# Editing a nanobody against a Panacea domain protein

The target, an antitoxin SocA-like Panacea domain-containing protein from Katanobacteria: MSVKKGAAQSKLESLILYFASNIPLHLGKKKLAKLMYFVDFTAYELLQKPISGEKYKKYLYGPMPVRFYDILDDMVSKNMLEVGEQHAEFTPSTIVAKVSPDLSVFTPIELELIETITNEYKLSTAKELELKAQSEPPYKMVELNEEIPYHLALYRNTFGEMDVEDAD

The starting nanobody: QVQLQESGGGLVQAGGSLRLSCAASGYTISTSIMGWYRQAPGKEREFVAAISISGSTDYADSVKGRFTISRDNAKNTVYLQMNSLKPEDTAVYYCAASRFGGPGFAYWGQGTQVTVSS

Predicted structure:
Amino acid sequence: MSVKKGAAQSKLESLILYFASNIPLHLGKKKLAKLMYFVDFTAYELLQKPISGEKYKKYLYGPMPVRFYDILDDMVSKNMLEVGEQHAEFTPSTIVAKVSPDLSVFTPIELELIETITNEYKLSTAKELELKAQSEPPYKMVELNEEIPYHLALYRNTFGEMDVEDAD
Amino acid sequence: QVQLQESGGGLVQAGGSLRLSCAASGYTISTSIMGWYRQAPGKEREFVAAISISGSTDYADSVKGRFTISRDNAKNTVYLQMNSLKPEDTAVYYCAASRFGGPGFAYWGQGTQVTVSS
Repeated sequence: MSVKKGAAQSKLESLILYFASNIPLHLGKKKLAKLMYFVDFTAYELLQKPISGEKYKKYLYGPMPVRFYDILDDMVSKNMLEVGEQHAEFTPSTIVAKVSPDLSVFTPIELELIETITNEYKLSTAKELELKAQSEPPYKMVELNEEIPYHLALYRNTFGEMDVEDAD
Repeated sequence: QVQLQESGGGLVQAGGSLRLSCAASGYTISTSIMGWYRQAPGKEREFVAAISISGSTDYADSVKGRFTISRDNAKNTVYLQMNSLKPEDTAVYYCAASRFGGPGFAYWGQGTQVTVSS
């Protein structure tokens, strides 16, 4: 097989590779999905556009990209990721980057946002992030199994008063 | 106590220009992403412009080429230069600062009215 230049990366692929490369402990599927939610909905809150552009649904265990497992399978098939639990019965699912993220696909503001989110949550457990995401207006304001529209991100900060009222 | 105070709004004819200022006190703007947002009556708040810590900018499509965000860290102030104003630009304009150590914006100004007459 010939040596090829690295394939072009989408913002979605580069984001996932960034998390896999910069989370200091093993990165599981559940934590990855929540990090994607926080990045995309924070980007919408700040810039009124998401970074990955994925659709999210409300699941019992928090918001997740609708295409989450298809995305991971595709990146594994392209040798961009490896999912480590396939090799060890007692090791939790671990997502390992096989290539470096292409940071040039991000604007500088997008990259600063991604770095900030990653640093804030890098030591958080998947359960802590699940609970945090479930407490937020985008999750609370829709019904189970429905799409979570991005415009609900606008209630995550100054409209945090809705969080307090809704959490009641 | 953190305060963001917008100024420079007013009434202007279509095609005109205004420059908004956002002075910060109790908060150092050089350490955060700063942004301008606007809200017209009966509409939700919308993004206008943002400037990164490194000075890179991003704009809503509706204002690209007409509006310029900048900041002066020595004056602890963010600006929005608005040129070629349209009636559709009429809104209350807010500046906002992302808080160190948290995602999203944590501090908002009280807003300044911009009215563009046809």

The target's site combines hydrophobic helix residues (L46, L47, I109, L113, I117), glutamates (E45, E112, E120) and loops carrying Q48, K49 and N157 to F159. Numbering is sequential along each chain, not by an antibody scheme.

All structures and binding effects here are computed, not measured in a laboratory. Each mutant edits the nanobody and is compared with the parent sequence, meaning the best design so far.

## Mutant 1

Q: In CDR2, I51 only grazes target I109. Is I51→L predicted to bind more strongly or more weakly than the parent sequence?

A: Neither; it comes out about equal and is not kept. Leucine also just grazes I109, so the swap probably changes little.

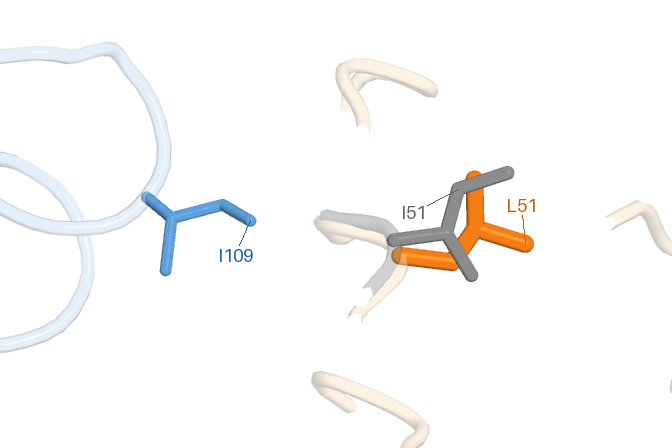
I51→L near target I109, with the old side chain gray, the new one orange and target residues blue. In every panel, a dashed line is a polar contact in that particular model; the text goes by what most predictions agree on, which may be fewer bonds.

## Mutant 2

Q: The backbones of I53 and S54 hydrogen-bond to target E112, which I53 also packs against. In CDR3, P103 rests on target I117 and E120. Are I53→D, S54→F and P103→F together neutral for predicted binding?

A: No, they are very detrimental, leaving no reliable pose. Aspartate may repel E112 and the rings may crowd the interface, but the effects cannot be separated here.

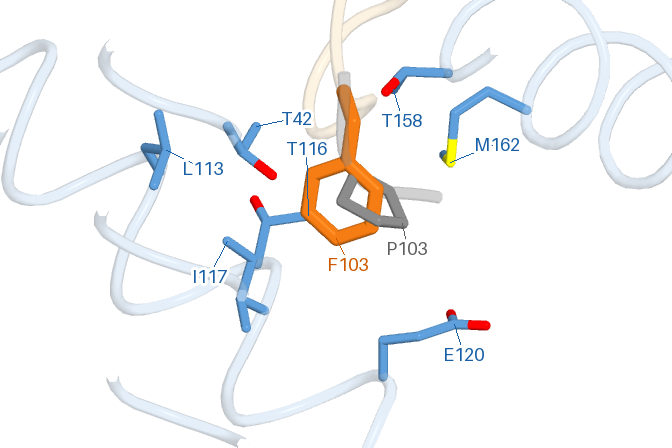
P103→F amid target residues including T116, I117 and E120.

## Mutant 3

Q: I51 lightly brushes target I109. Would I51→F leave predicted binding unaffected?

A: Yes, essentially, and the parent sequence stays. Phenylalanine makes no steady target contact, though nanobody S54 gains a hydrogen bond to E112. Position 51 seems peripheral to the interface.

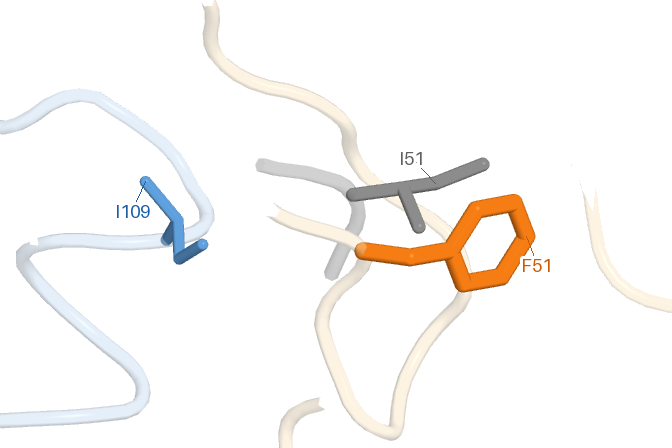
I51→F near target I109.

## Mutant 4

Q: In CDR2, S54 bonds to target E112, S56 lies against P108, and D58 forms a salt bridge with K49. Do S54→F, S56→N and D58→L make a stronger or weaker predicted binder?

A: A far weaker one, with no dependable pose. Leucine cannot form the salt bridge, a plausible cost, though any of the edits could contribute.

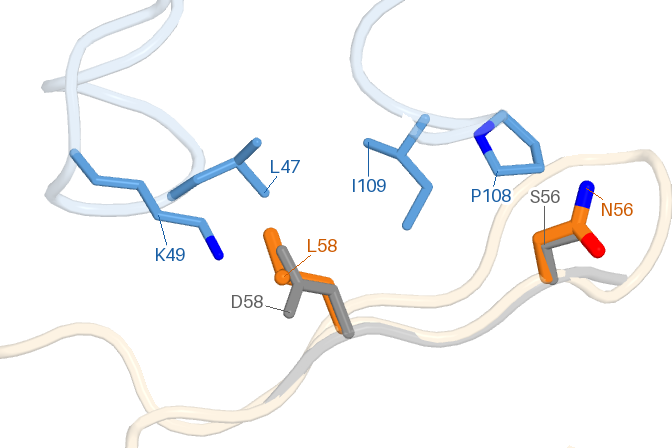
S56→N and D58→L overlaid on the parent pose, with target K49 and P108.

## Mutant 5

Q: The same residues, touching target E112, P108 and K49, now receive S54→G, S56→N and D58→L. Is this set neutral in the prediction?

A: No, it is severely detrimental, and the pose is again uncertain. Bulk at 54 therefore seems insufficient to explain mutant 4. Suspicion falls on the shared edits at 56 and 58, without isolating either.

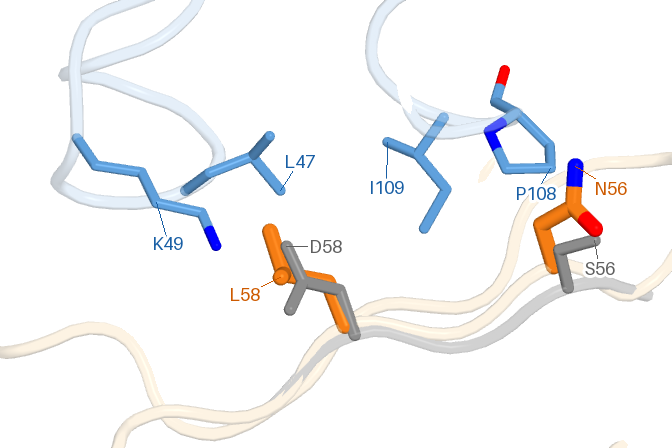
D58→L and S56→N superimposed on the parent pose, near target K49 and P108.

## Mutant 6

Q: In CDR3, F105 sits against target L46. Is it true that F105→W would leave modelled binding unchanged?

A: No, it drops. Tryptophan keeps L46, packs on target E45 and adds hydrogen bonds with E45 and N157. However, nanobody Y37, I53 and P103 lose their packing on L46, E112 and E120, respectively. The larger ring may disturb the surrounding fit more than its bonds repay.

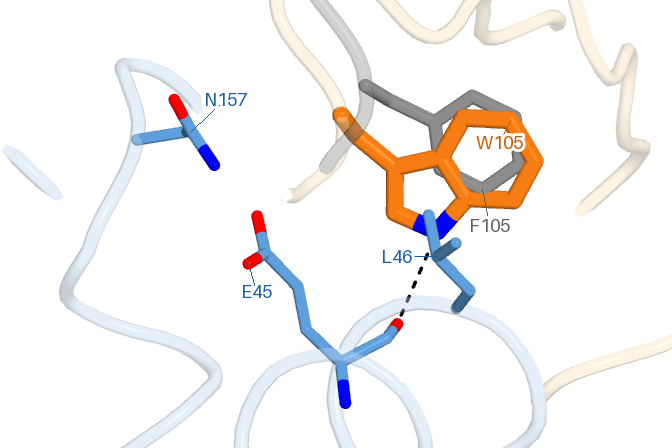
F105→W with target E45, L46 and N157.

## Mutant 7

Q: In CDR1, I33 skims target I109 and E112. D58 pairs with target K49, and F105 contacts L46. Is predicted binding stronger or weaker with I33→H, D58→V and F105→Y?

A: Much weaker, and no convincing pose emerges. The salt bridge cannot form and two hydrophobic side chains become more polar; any of these could matter.

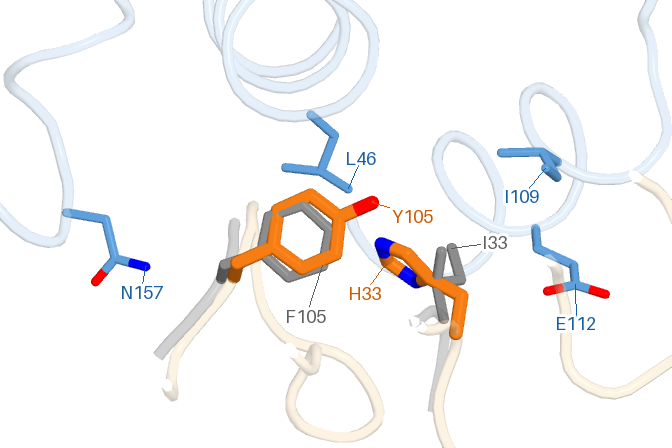
I33→H and F105→Y laid onto the parent pose, near target L46, I109, E112 and N157.

## Mutant 8

Q: I53 packs against target E112 and bonds to it through the backbone. Is I53→S predicted to be neutral?

A: No, it is beneficial and becomes the parent sequence. Serine keeps the backbone bond and adds one from its side chain, although neighboring S54 loses its backbone bond to E112. A hydroxyl probably suits the carboxylate better than a hydrocarbon does.

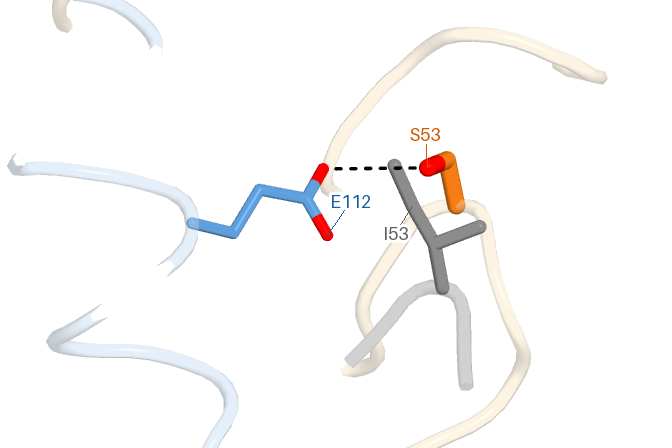
I53→S beside target E112.

## Mutant 9

Q: S53 holds target E112 through both backbone and side chain. Would predicted binding be unaffected by S53→D?

A: No, it falls sharply, and the pose becomes unreliable. Replacing a hydrogen-bond donor with a negative charge likely repels E112. This edit alone could account for mutant 2.

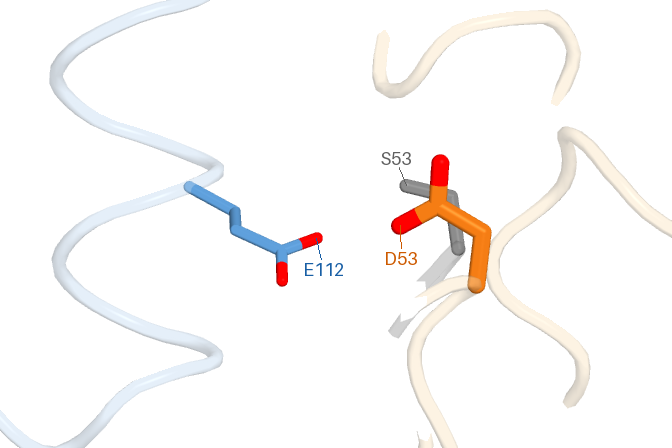
S53→D beside target E112.

## Mutant 10

Q: In CDR3, G101, G102 and P103 now only brush target E120, with P103 also grazing Y121. Do G101→E, G102→H and P103→G give a stronger or weaker predicted binder?

A: A stronger one, and all three are carried forward. The backbones of H102 and G103 hydrogen-bond to E120, while E101 stays marginal. Nanobody F105 also gains packing on target E45. Removing proline frees a backbone NH, which may help, but the credit belongs to the set.

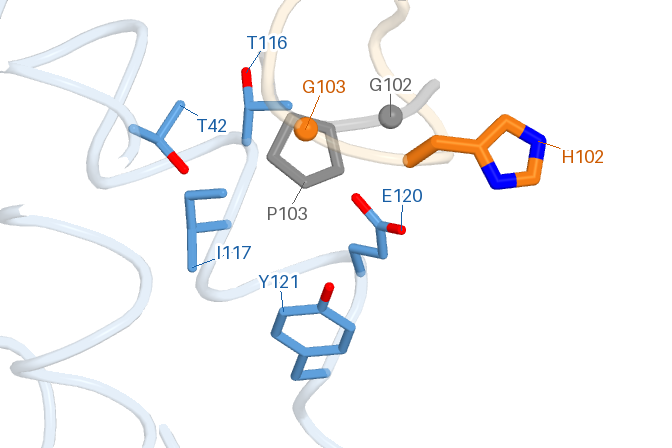
P103→G and G102→H near target I117, E120 and Y121.

## Mutant 11

Q: In CDR3, A106 makes only glancing contact with target F159. Is A106→L neutral for computed binding?

A: No, it is beneficial and joins the parent sequence. Leucine packs against target E45 and L46, and its backbone bonds to E45 and T158. Nanobody F100 gains packing on E120 and F105 shifts from E45 to T42, while R45 loses its bond to target L154. The larger hydrophobic side chain appears to seat CDR3 against the helix.

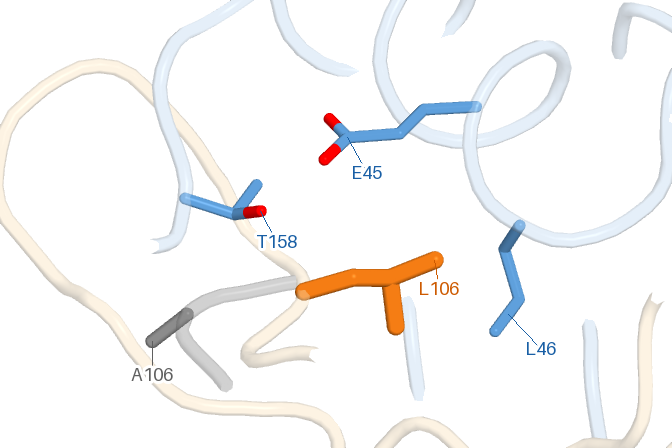
A106→L with target E45, L46 and T158, the old binder overlaid on the new pose.

## Mutant 12

Q: L106 nestles against target E45 and L46, with backbone bonds to E45 and T158. Would L106→R leave predicted binding as it is?

A: No, it declines. The pose shifts, arginine merely brushes target N157, T158 and M162, and nanobody I33 loses L46. No salt bridge with E45 appears, suggesting that this spot rewards packing over charge.

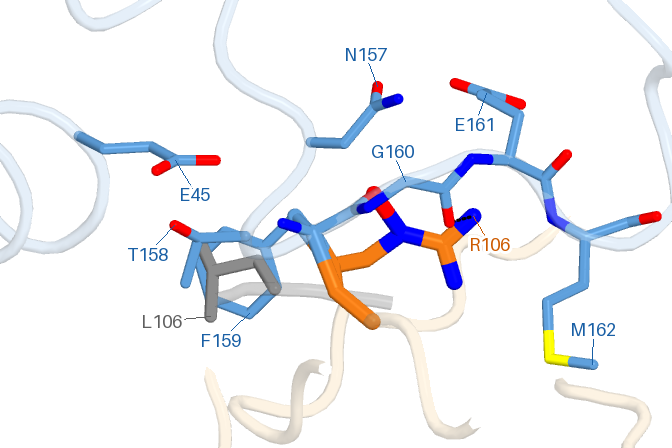
L106→R near target E45, N157, T158 and M162.

## Mutant 13

Q: With leucine still contacting target E45, L46 and T158, is L106→S expected to strengthen or weaken binding?

A: To weaken it. The nanobody moves and serine only grazes target N157. Nanobody R45 regains L154 and Y94 meets F159, but F100 and F105 lose packing on E120 and T42. Like alanine, serine is probably too small to fill leucine's place.

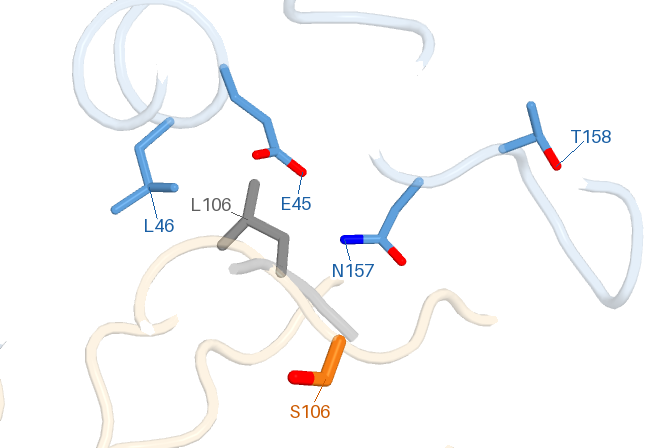
L106→S with target E45, L46, N157 and T158.

## Mutant 14

Q: I33 now packs among target L46, I109, E112 and L113. Is I33→H predicted to be a neutral edit?

A: No, it is highly detrimental. Histidine finds no lasting contact and the pose changes. Nanobody S52 and S54 gain bonds to E112, but S53 loses its backbone bond and F100 leaves I117 and E120. A polar ring likely fits this largely hydrophobic patch poorly, consistent with mutant 7.

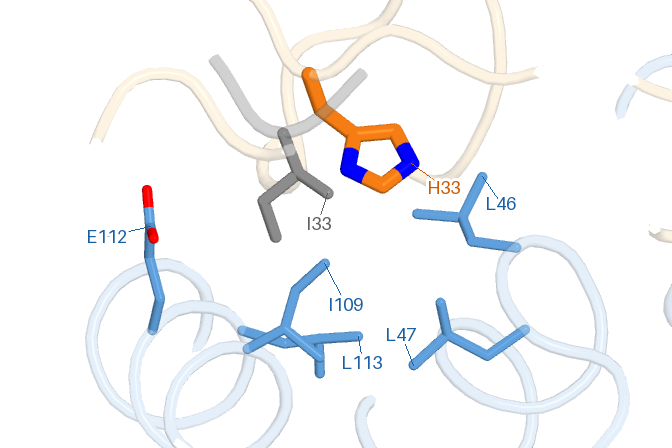
I33→H among target L46, I109, E112 and L113.

## Mutant 15

Q: In CDR2, S52 lies against target I109. Is it true that S52→D would not affect modelled binding?

A: No, it drops steeply. Aspartate still touches I109 but sits close to the negative E112, and the pose shifts. As at position 53, repulsion is the likely cause.

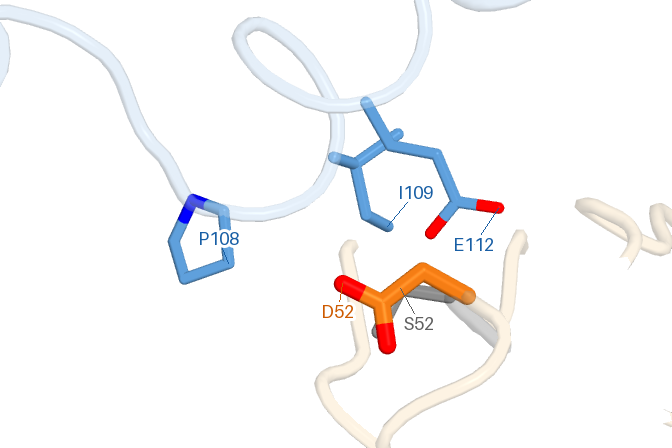
S52→D near target P108, I109 and E112.

## Mutant 16

Q: In CDR2, A50 has only faint contact with target L47 and I109. Is A50→G a stronger or weaker binder in the prediction?

A: A much weaker one. Glycine still grazes I109, but the pose moves, and nanobody F100, F105 and W108 lose packing on target E120, T42 and F159. Alanine's slight contacts do not explain so large an effect; glycine may loosen the nanobody's own structure.

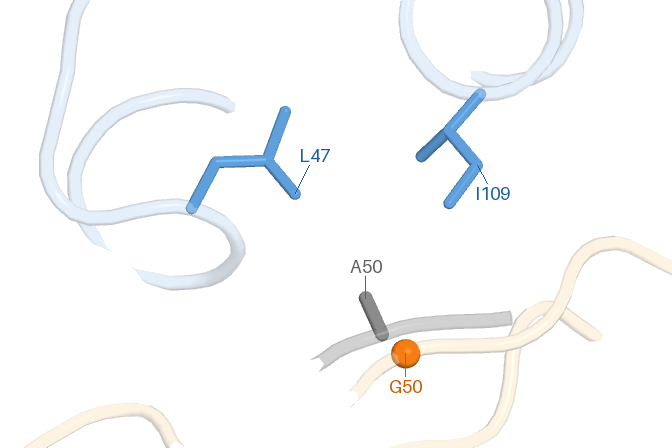
A50→G near target L47 and I109.

## What this target wants

The best design is mutant 11, carrying I53→S, G101→E, G102→H, P103→G and A106→L. It is predicted to bind far better than the start, with a confidently modelled interface.

Its sequence: QVQLQESGGGLVQAGGSLRLSCAASGYTISTSIMGWYRQAPGKEREFVAAISSSGSTDYADSVKGRFTISRDNAKNTVYLQMNSLKPEDTAVYYCAASRFEHGGFLYWGQGTQVTVSS

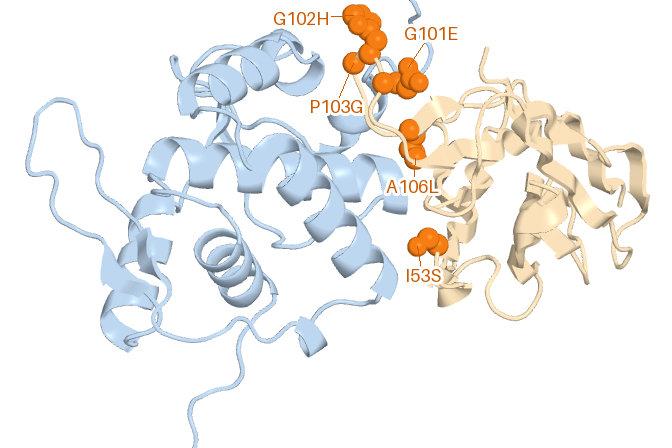
The final complex, with the target pale blue, the nanobody pale orange and side chains that differ from the start as orange spheres.

The predictions favor hydrophobic cover around target L46, supplied by nanobody I33, Y37, F105 and L106. Leucine outperforms alanine, serine and arginine at 106, and phenylalanine outperforms tryptophan at 105. Nanobody F100 covers target T116, I117 and E120, while Y107 and W108 meet F159. Framework R45 and F47 bond to target Q48 through their backbones.

Near target E112, the predictions favor small, uncharged polar residues, especially the hydrogen-bonding S53. They also favor E101, H102 and G103 as a set. D58 seems worth keeping opposite target K49, although it is never edited alone. Position 51 tolerates other hydrophobic residues.

The edits to avoid, on these predictions, are negative charge at 52 or 53, histidine at 33 and glycine at 50.